The target is a type II toxin-antitoxin system RelE/ParE family toxin.

Target sequence: MAGSGDPQEGFAAGFTPAGPQKVKRTGLRLSEAAAADIVEQADRYKEQSGPPLAKRWEKAVTSALLRVLENPRAGTICTFRRAELSGVRRVPVAGFRKHLIFYQFRGAEILVLRVLHGARDLESLR

Starting nanobody, numbered sequentially along the chain: EVQLLESGGGLVQAGDSLRLSCAASGRLFIYYNMGWFRQAPGKEREFVAAISNLGGNTYYADSVKGRFTISRDNAKNTVYLQMNSLKPEDTAIYYCAASYDPRPSDYGRPGGYTYWGQGTQVTVSS

Backbone model:
């Protein structure tokens, strides 16, 4: 943590964490596209079968992402031709097994790219 | 779109406690990173505390560590700031902030947050 010696005159002066941060914390960022995927599918389930199914869907996605946060390398590595999709991993949504969460894990960060029905090809999406 | 509404401010005496609430509207609350900032008269807005999405990692400004506690209730779409051992120096307007996408290094920076509440006044008399 050499950066902790940076000048206190910067914006970070009032930001400095008060306690020791001995373990690097993995962060998770949800892309706008992934957020839309989750909400749109929840809305479809609500229309088809009502609010309880939509709630189960949202909880299942959250549970899957908590497991990814705990073990980011557990997802299956995807092989895509597009360079910007390098290092993408996938995990299924338990209880909704045809839905896959696609994410990248780089450094201490998880970026959730999409949440798609498994018949759809992430690489062919714009 | 997210709307944030702070409550719980008021006039208290030094040494008292106060609990602020921030109710968030919108979908996918569990994926928001949430922060509290404050602004005293004649001063710039400063970081107080933050809580990450998923996992709920917490961060504090040095001036409040040990006295303030940030927490969240994902079932109620609400984030809290428990403020103990209040001092006159804690007098400020307290603002709630939210974003899906601040990196951990940005949690203490106002620019890391997309959505802001209108603020709630906390006044601590000696």
């Amino acid at each position: 943590m050499a950066g902790s010696g940076d000048p206190q005159e910067g914006f970070a002066a009032g930001f400095t964490p008060a306690g020791p941060q001995k373990v690097k914390r993995t962060g998770l960022r949800l892309s706008e596209a992934a957020a839309a995927d989750i909400v749109e599918q929840a809305d479809r389930y609500k229309e088809q079968s009502g609010p309880p199914l939509a709630k189960r869907w949202e909880k299942a996605v959250t549970s899957a992402l908590l497991r990814v946060l705990e073990n980011p390398r557990a997802g299956t590595i995807c092989t895509f031709r597009r360079a910007e999709l390098s290092g993408v991993r996938r995990v299924p949504v338990a209880g909704f097994r045809k839905h896959l969460i696609f994410y990248q894990f780089r450094g201490a960060e998880i970026l959730v790219l999409r949440v798609l029905h498994g018949a759809r090809d992430l690489e062919s999406l714009r | 779109e997210v709307q944030l509404l702070e409550s719980g401010g008021g006039l208290v005496q030094a040494g008292d406690s106060l609990r602020l609430s921030c109710a968030a509207s919108g979908r996918l609350f569990i994926y928001y990173n949430m922060g509290w900032f404050r602004q005293a008269p004649g001063k710039e807005r400063e970081f107080v505390a933050a809580i990450s999405n998923l996992g709920g990692n917490t961060y504090y400004a040095d001036s409040v560590k040990g006295r303030f506690t940030i927490s969240r209730d994902n079932a109620k779409n609400t984030v809290y700031l428990q403020m103990n051992s209040l001092k006159p120096e804690d007098t400020a307007i307290y603002y709630c902030a939210a974003s899906y996408d601040p990196r951990p290094s940005d949690y203490g920076r106002p620019g890391g947050y997309t959505y802001w509440g209108q603020g709630t006044q906390v006044t601590v008399s000696s």

Every structure and outcome here is a computed prediction rather than a laboratory measurement.

## Design 1: Leu28→Ala

The nanobody mutation Leu28→Ala, in CDR1, scored far below the starting design. The leucine had rested against Ala35 and Val39 on a target helix, and with alanine the nanobody could not be placed reliably. A methyl group was probably too small to cover that hydrophobic patch.

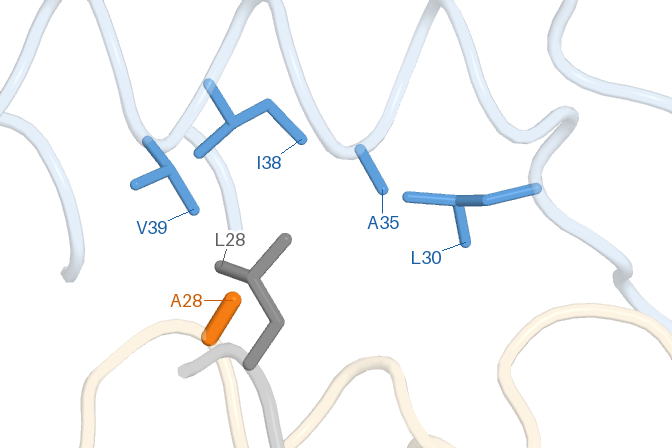
Leu28→Ala, with the old side chain in gray, the new one in orange, and target Leu30, Ala35, Ile38 and Val39 in blue. Dashes in these pictures mark polar contacts in a single prediction; only those that persist from model to model count as bonds in the text.

## Design 2: Tyr31→Ser

Tyr31→Ser, also in CDR1, was predicted to impair binding severely. The tyrosine had lain against target Leu30, Thr62 and Leu65 and hydrogen-bonded to Thr62, whereas the variant had no dependable pose. Serine keeps a hydroxyl but presumably lacked the ring's reach and packing surface.

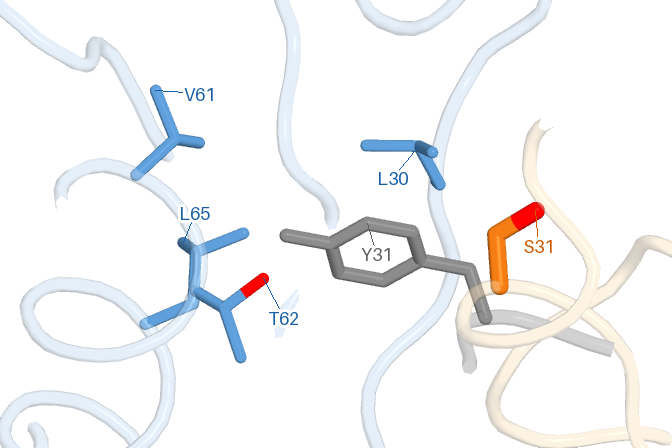
Tyr31→Ser, overlaid on the earlier pose, with target Leu30, Val61, Thr62 and Leu65.

## Design 3: Asn53→Met

In CDR2, Asn53→Met scored far below the start. Asparagine had hydrogen-bonded to the backbone of target Leu28, in a strand, and without it the placement became uncertain. Methionine has no amide to offer that backbone, a likely reason for the drop.

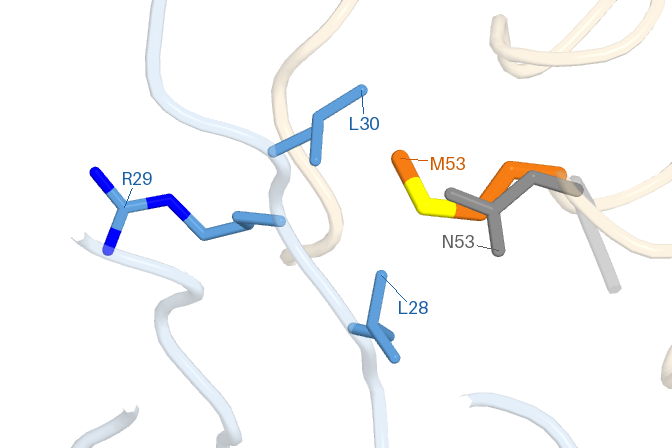
Asn53→Met, overlaid on the earlier pose, with target Leu28, Arg29 and Leu30.

## Design 4: Leu28→Trp

Enlarging the nanobody's CDR1 leucine, Leu28→Trp, was predicted to impair binding greatly. No convincing arrangement replaced its fit against target Ala35 and Val39. Tryptophan is hydrophobic too, so its bulk or shape was probably the difficulty.

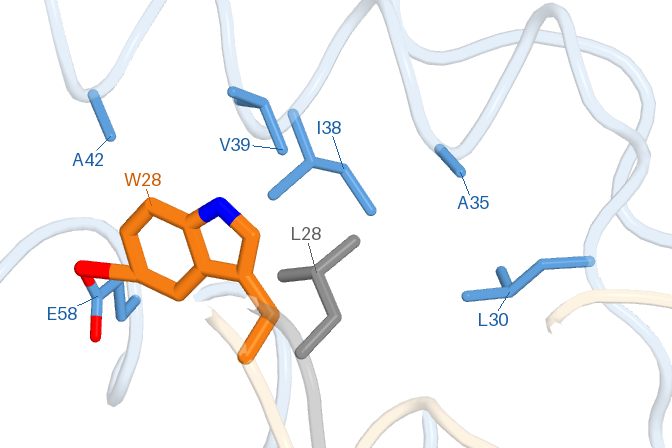
Leu28→Trp beside target Ala35, Ile38, Val39, Ala42 and Glu58.

## Design 5: Gly55→Arg

Gly55→Arg, in CDR2, scored above the start and became the running best. Glycine had made no consistent contact, while arginine lay against target Leu69, in a helix, and hydrogen-bonded to its backbone. The nanobody shifted and its Asn57 lost its packing against target Arg25, but the new contact apparently outweighed that.

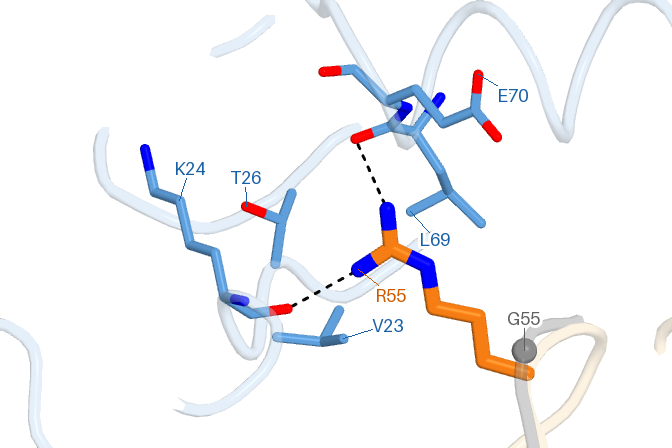
Gly55→Arg with target Val23, Lys24, Thr26, Leu69 and Glu70.

## Design 6: Leu28→Tyr

With Leu28→Tyr, the nanobody scored far below the running best. Leucine had nestled against target Ala35, Ile38 and Val39; tyrosine kept only Val39 of these and reached Glu58, forming a hydrogen bond. As the pose moved, nanobody Arg27 lost its salt bridge to that glutamate, and Tyr31 and Arg55 lost hydrogen bonds to the target backbone. A large ring seemed unable to fit without disturbing its neighbors.

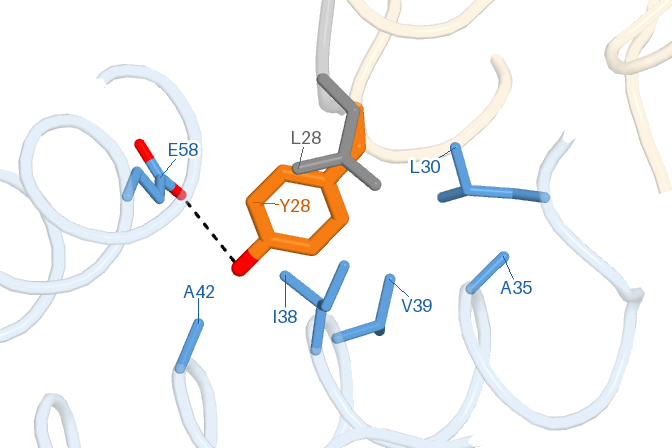
Leu28→Tyr among target Ala35, Ile38, Val39 and Glu58.

## Design 7: Arg55→Lys

Arg55→Lys left predicted binding about unchanged, so arginine stayed in CDR2. In an adjusted pose, lysine still leaned on target Leu69 but made no hydrogen bond to its backbone, suggesting that the packing mattered more than the bond.

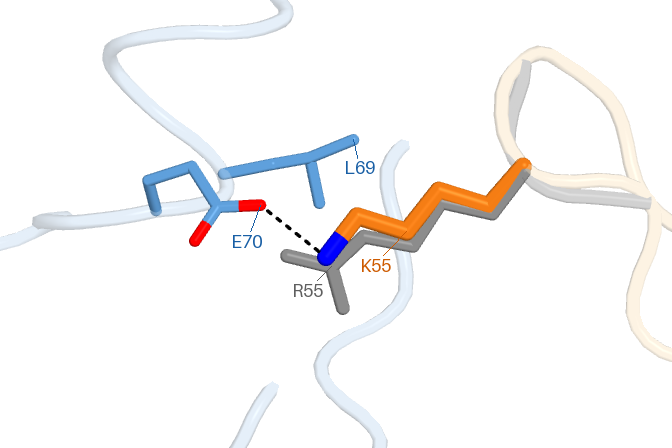
Arg55→Lys near target Leu69 and Glu70, with the earlier nanobody overlaid on the new pose.

## Design 8: Tyr100→Leu

The CDR3 mutation Tyr100→Leu was predicted to improve binding and was carried forward. Tyrosine had contacted Ala35 on the target helix, whereas leucine, after a shift in pose, only grazed Arg29 and Leu30 on the target strand. The smaller side chain may have let the loop settle better, though such light contacts did not explain the gain.

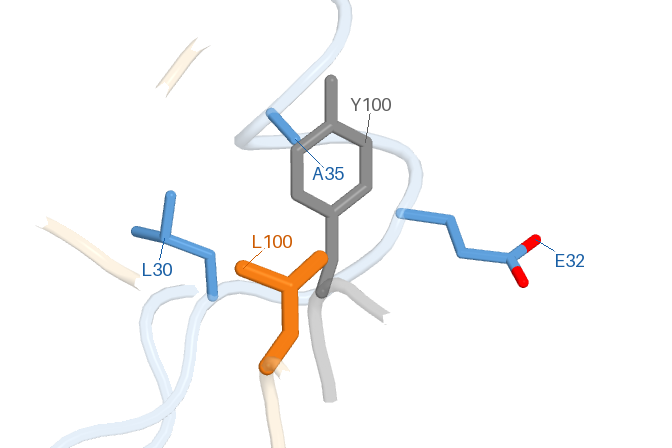
Tyr100→Leu with target Leu30, Glu32 and Ala35.

## Design 9: Asp101→Gln

Next along CDR3, Asp101→Gln scored about level with the running best and was not kept. Aspartate had sat against target Arg29 in a salt bridge; glutamine merely brushed target Arg29 through Glu32 in an altered pose. The bridge appeared dispensable, perhaps because pairing charges also costs them some hydration.

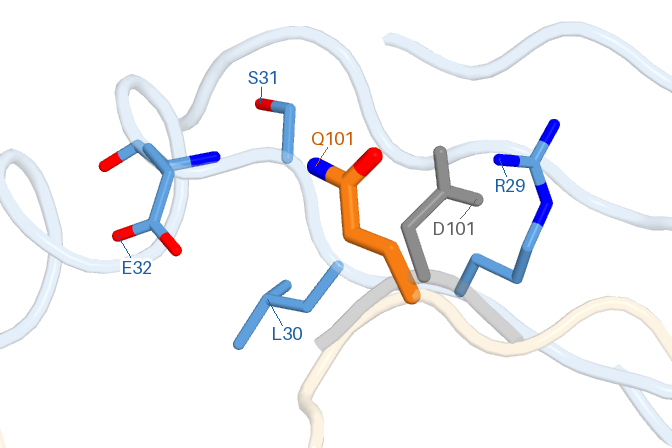
Asp101→Gln alongside target Arg29, Leu30, Ser31 and Glu32.

## Design 10: Pro102→Ile

Pro102→Ile, in CDR3, scored above the running best and joined Arg55 and Leu100 in the nanobody. Proline had no lasting contact, and isoleucine scarcely reached target Arg29. However, the pose changed so that nanobody Tyr31 gained packing against target Thr62, and nanobody Leu54 against target Leu66. The benefit may have been indirect, from releasing proline's constraint on the loop.

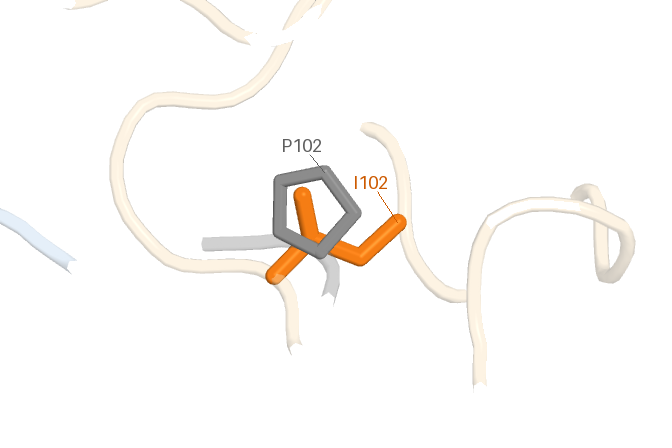
Pro102→Ile, with no target residue near enough to be drawn.

## Design 11: Asn57→Asp

Predicted binding hardly changed with Asn57→Asp in CDR2, and asparagine was retained. A glancing contact with target Arg25 became a salt bridge. The accompanying shift brought nanobody Arg55 near that same positive charge and moved its hydrogen bond from the backbone of target Leu69 to that of Thr26. Attraction and repulsion may have cancelled.

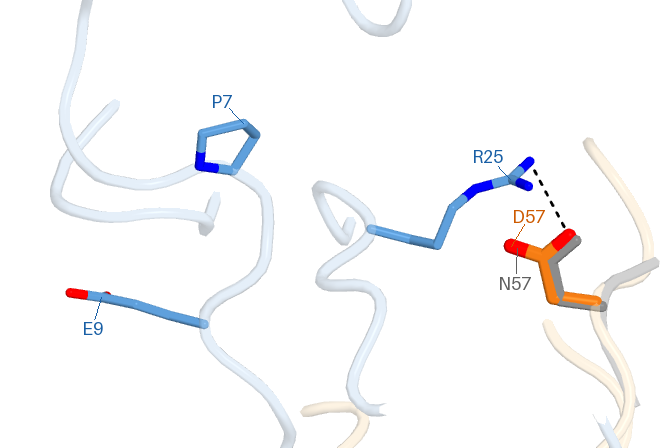
Asn57→Asp with target Pro7, Glu9 and Arg25.

## Design 12: Arg103→Trp

Arg103→Trp, in CDR3, was predicted to impair binding. Arginine had lain against target Arg29, despite their like charges, and formed a salt bridge with target Glu109. Tryptophan touched both and spread onto target Leu28 and Ile110, but could not pair with the charge. The repositioned nanobody also lost Tyr31's packing against target Thr62, and the hydrogen bonds from its Arg55 and Leu100 to the target backbone. Broader local contact apparently did not repay these losses.

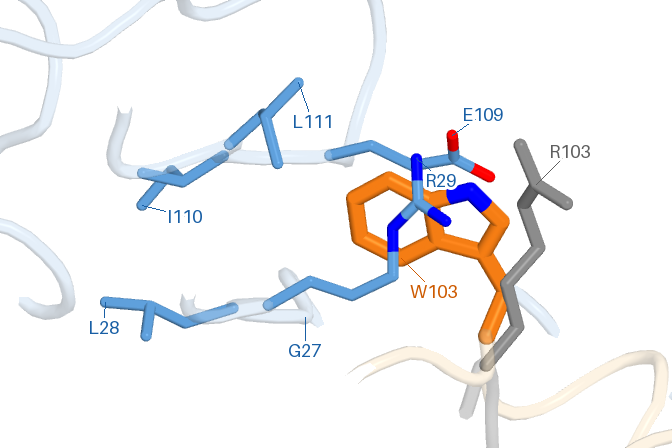
Arg103→Trp among target Leu28, Arg29, Glu109 and Ile110.

## Design 13: Arg109→Leu

Farther along CDR3, Arg109→Leu scored about the same as the running best and was set aside. Arginine had no regular partner, and leucine only skimmed target Ala12 as the pose moved, consistent with a peripheral position.

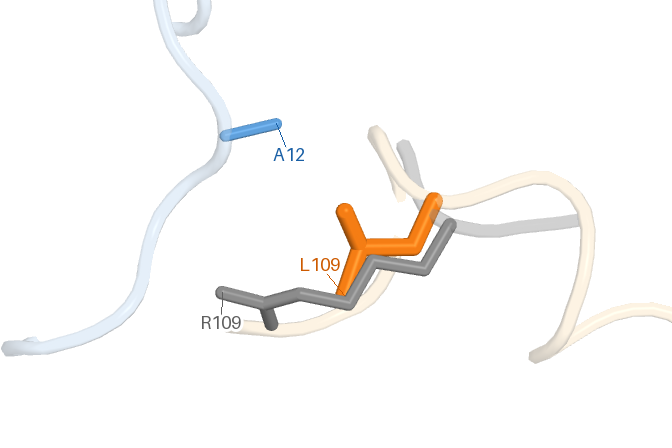
Arg109→Leu near target Ala12.

## Design 14: Leu100→Val

Shortening a CDR3 side chain with Leu100→Val scored below the running best. By now the leucine lay against target Leu30, with a hydrogen bond between their backbones. Valine kept both interactions despite a shift in pose, so the contacts left the drop unexplained.

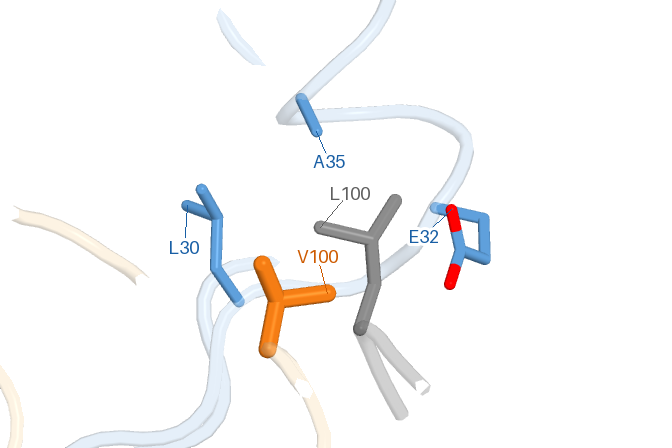
Leu100→Val with target Leu30, Glu32 and Ala35.

## Design 15: Ile30→Pro

In CDR1, Ile30→Pro was predicted to impair binding. Isoleucine's faint contact with target Thr62 disappeared, the pose changed, and nanobody Leu54 lost its packing against target Leu66. Proline restricts the backbone and removes an amide hydrogen, so it may have distorted the loop.

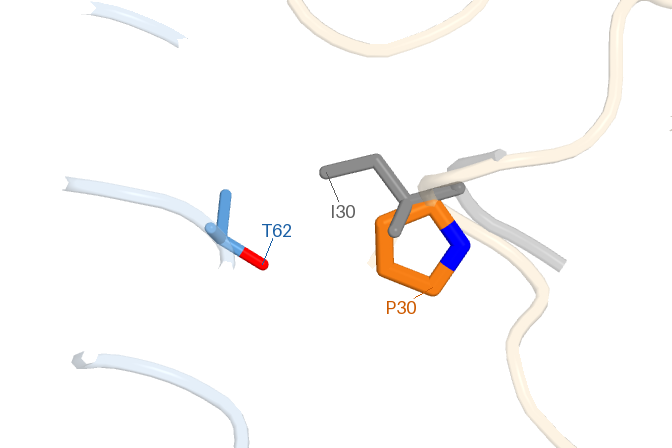
Ile30→Pro near target Thr62.

## Design 16: Asn53→Tyr

The CDR2 mutation Asn53→Tyr scored far below the running best. The hydrogen bond to the backbone of target Leu28 gave way to marginal contact with target Thr62 and Leu65. Some new packing appeared elsewhere in the rearranged complex, but nanobody Arg27 lost its salt bridge to target Glu58, and nanobody Tyr31 its hydrogen bonds to target Thr62. As with methionine, the result suggested a need for a compact polar side chain here.

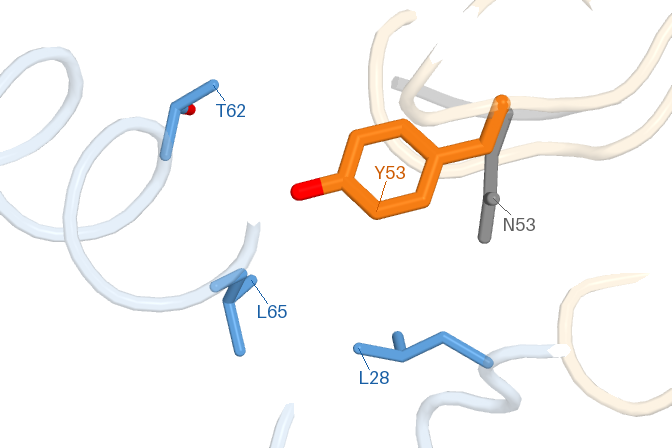
Asn53→Tyr with target Leu28, Thr62 and Leu65, the earlier nanobody overlaid on the new pose.

## Design 17: Arg55→Gln

Arg55→Gln made little difference to predicted binding, and CDR2 kept its arginine. Like lysine, glutamine stayed against target Leu69 in a shifted pose without the backbone hydrogen bond. Since glutamine is neutral, positive charge also seemed unnecessary.

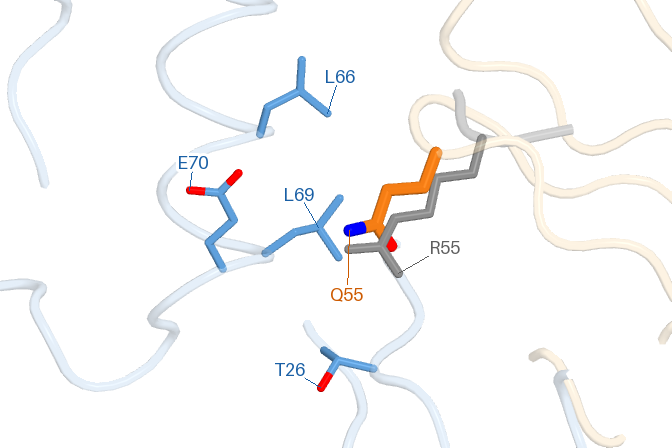
Arg55→Gln beside target Thr26, Leu66, Leu69 and Glu70.

## Design 18: Thr58→Lys

Thr58→Lys, in CDR2, scored on a par with the running best and was not adopted. Threonine had only just reached target Arg25, and lysine found no steady partner in the adjusted pose, so there was probably little to lose.

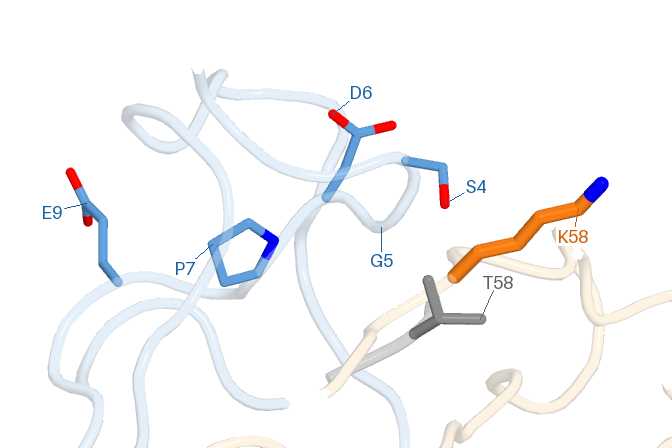
Thr58→Lys with target Ser4, Gly5, Asp6, Pro7 and Glu9.

## What this target wants

The best design overall carried Gly55→Arg/Tyr100→Leu/Pro102→Ile. It scored far above the start, and its interface was predicted with confidence.

Final sequence: EVQLLESGGGLVQAGDSLRLSCAASGRLFIYYNMGWFRQAPGKEREFVAAISNLRGNTYYADSVKGRFTISRDNAKNTVYLQMNSLKPEDTAIYYCAASLDIRPSDYGRPGGYTYWGQGTQVTVSS

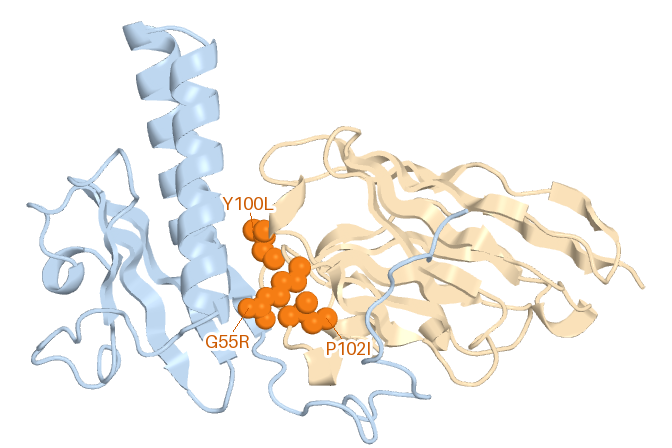
The final complex, with the target in pale blue, the nanobody in pale orange, and the side chains of Gly55→Arg/Tyr100→Leu/Pro102→Ile as orange spheres.

Against the target's helices, the predictions favored a medium-sized aliphatic side chain, leucine, at nanobody position 28, and tyrosine at 31 for both packing and hydrogen bonding. Position 55 did well with a side chain long enough to reach target Leu69, whether arginine, lysine or glutamine. Nanobody Arg27 paired with target Asp43 and Glu58, and nanobody Leu54 sat among target Leu28, Leu66 and Leu69, though neither was tested by mutation.

Along the target's strands, the predictions favored nanobody Asn53 to bond with the backbone, leucine over tyrosine or valine at 100, isoleucine over proline at 102, and arginine over tryptophan at 103, opposite target Glu109. The substitutions tried at nanobody positions 57, 58, 101 and 109 mattered little, even when they made or broke a salt bridge.

The predictions argued against shrinking nanobody Leu28 or Tyr31, placing an aromatic ring at 28, putting proline at 30, or replacing Asn53 with a larger, more hydrophobic residue. Added bulk scored poorly when it displaced the polar contacts already in place.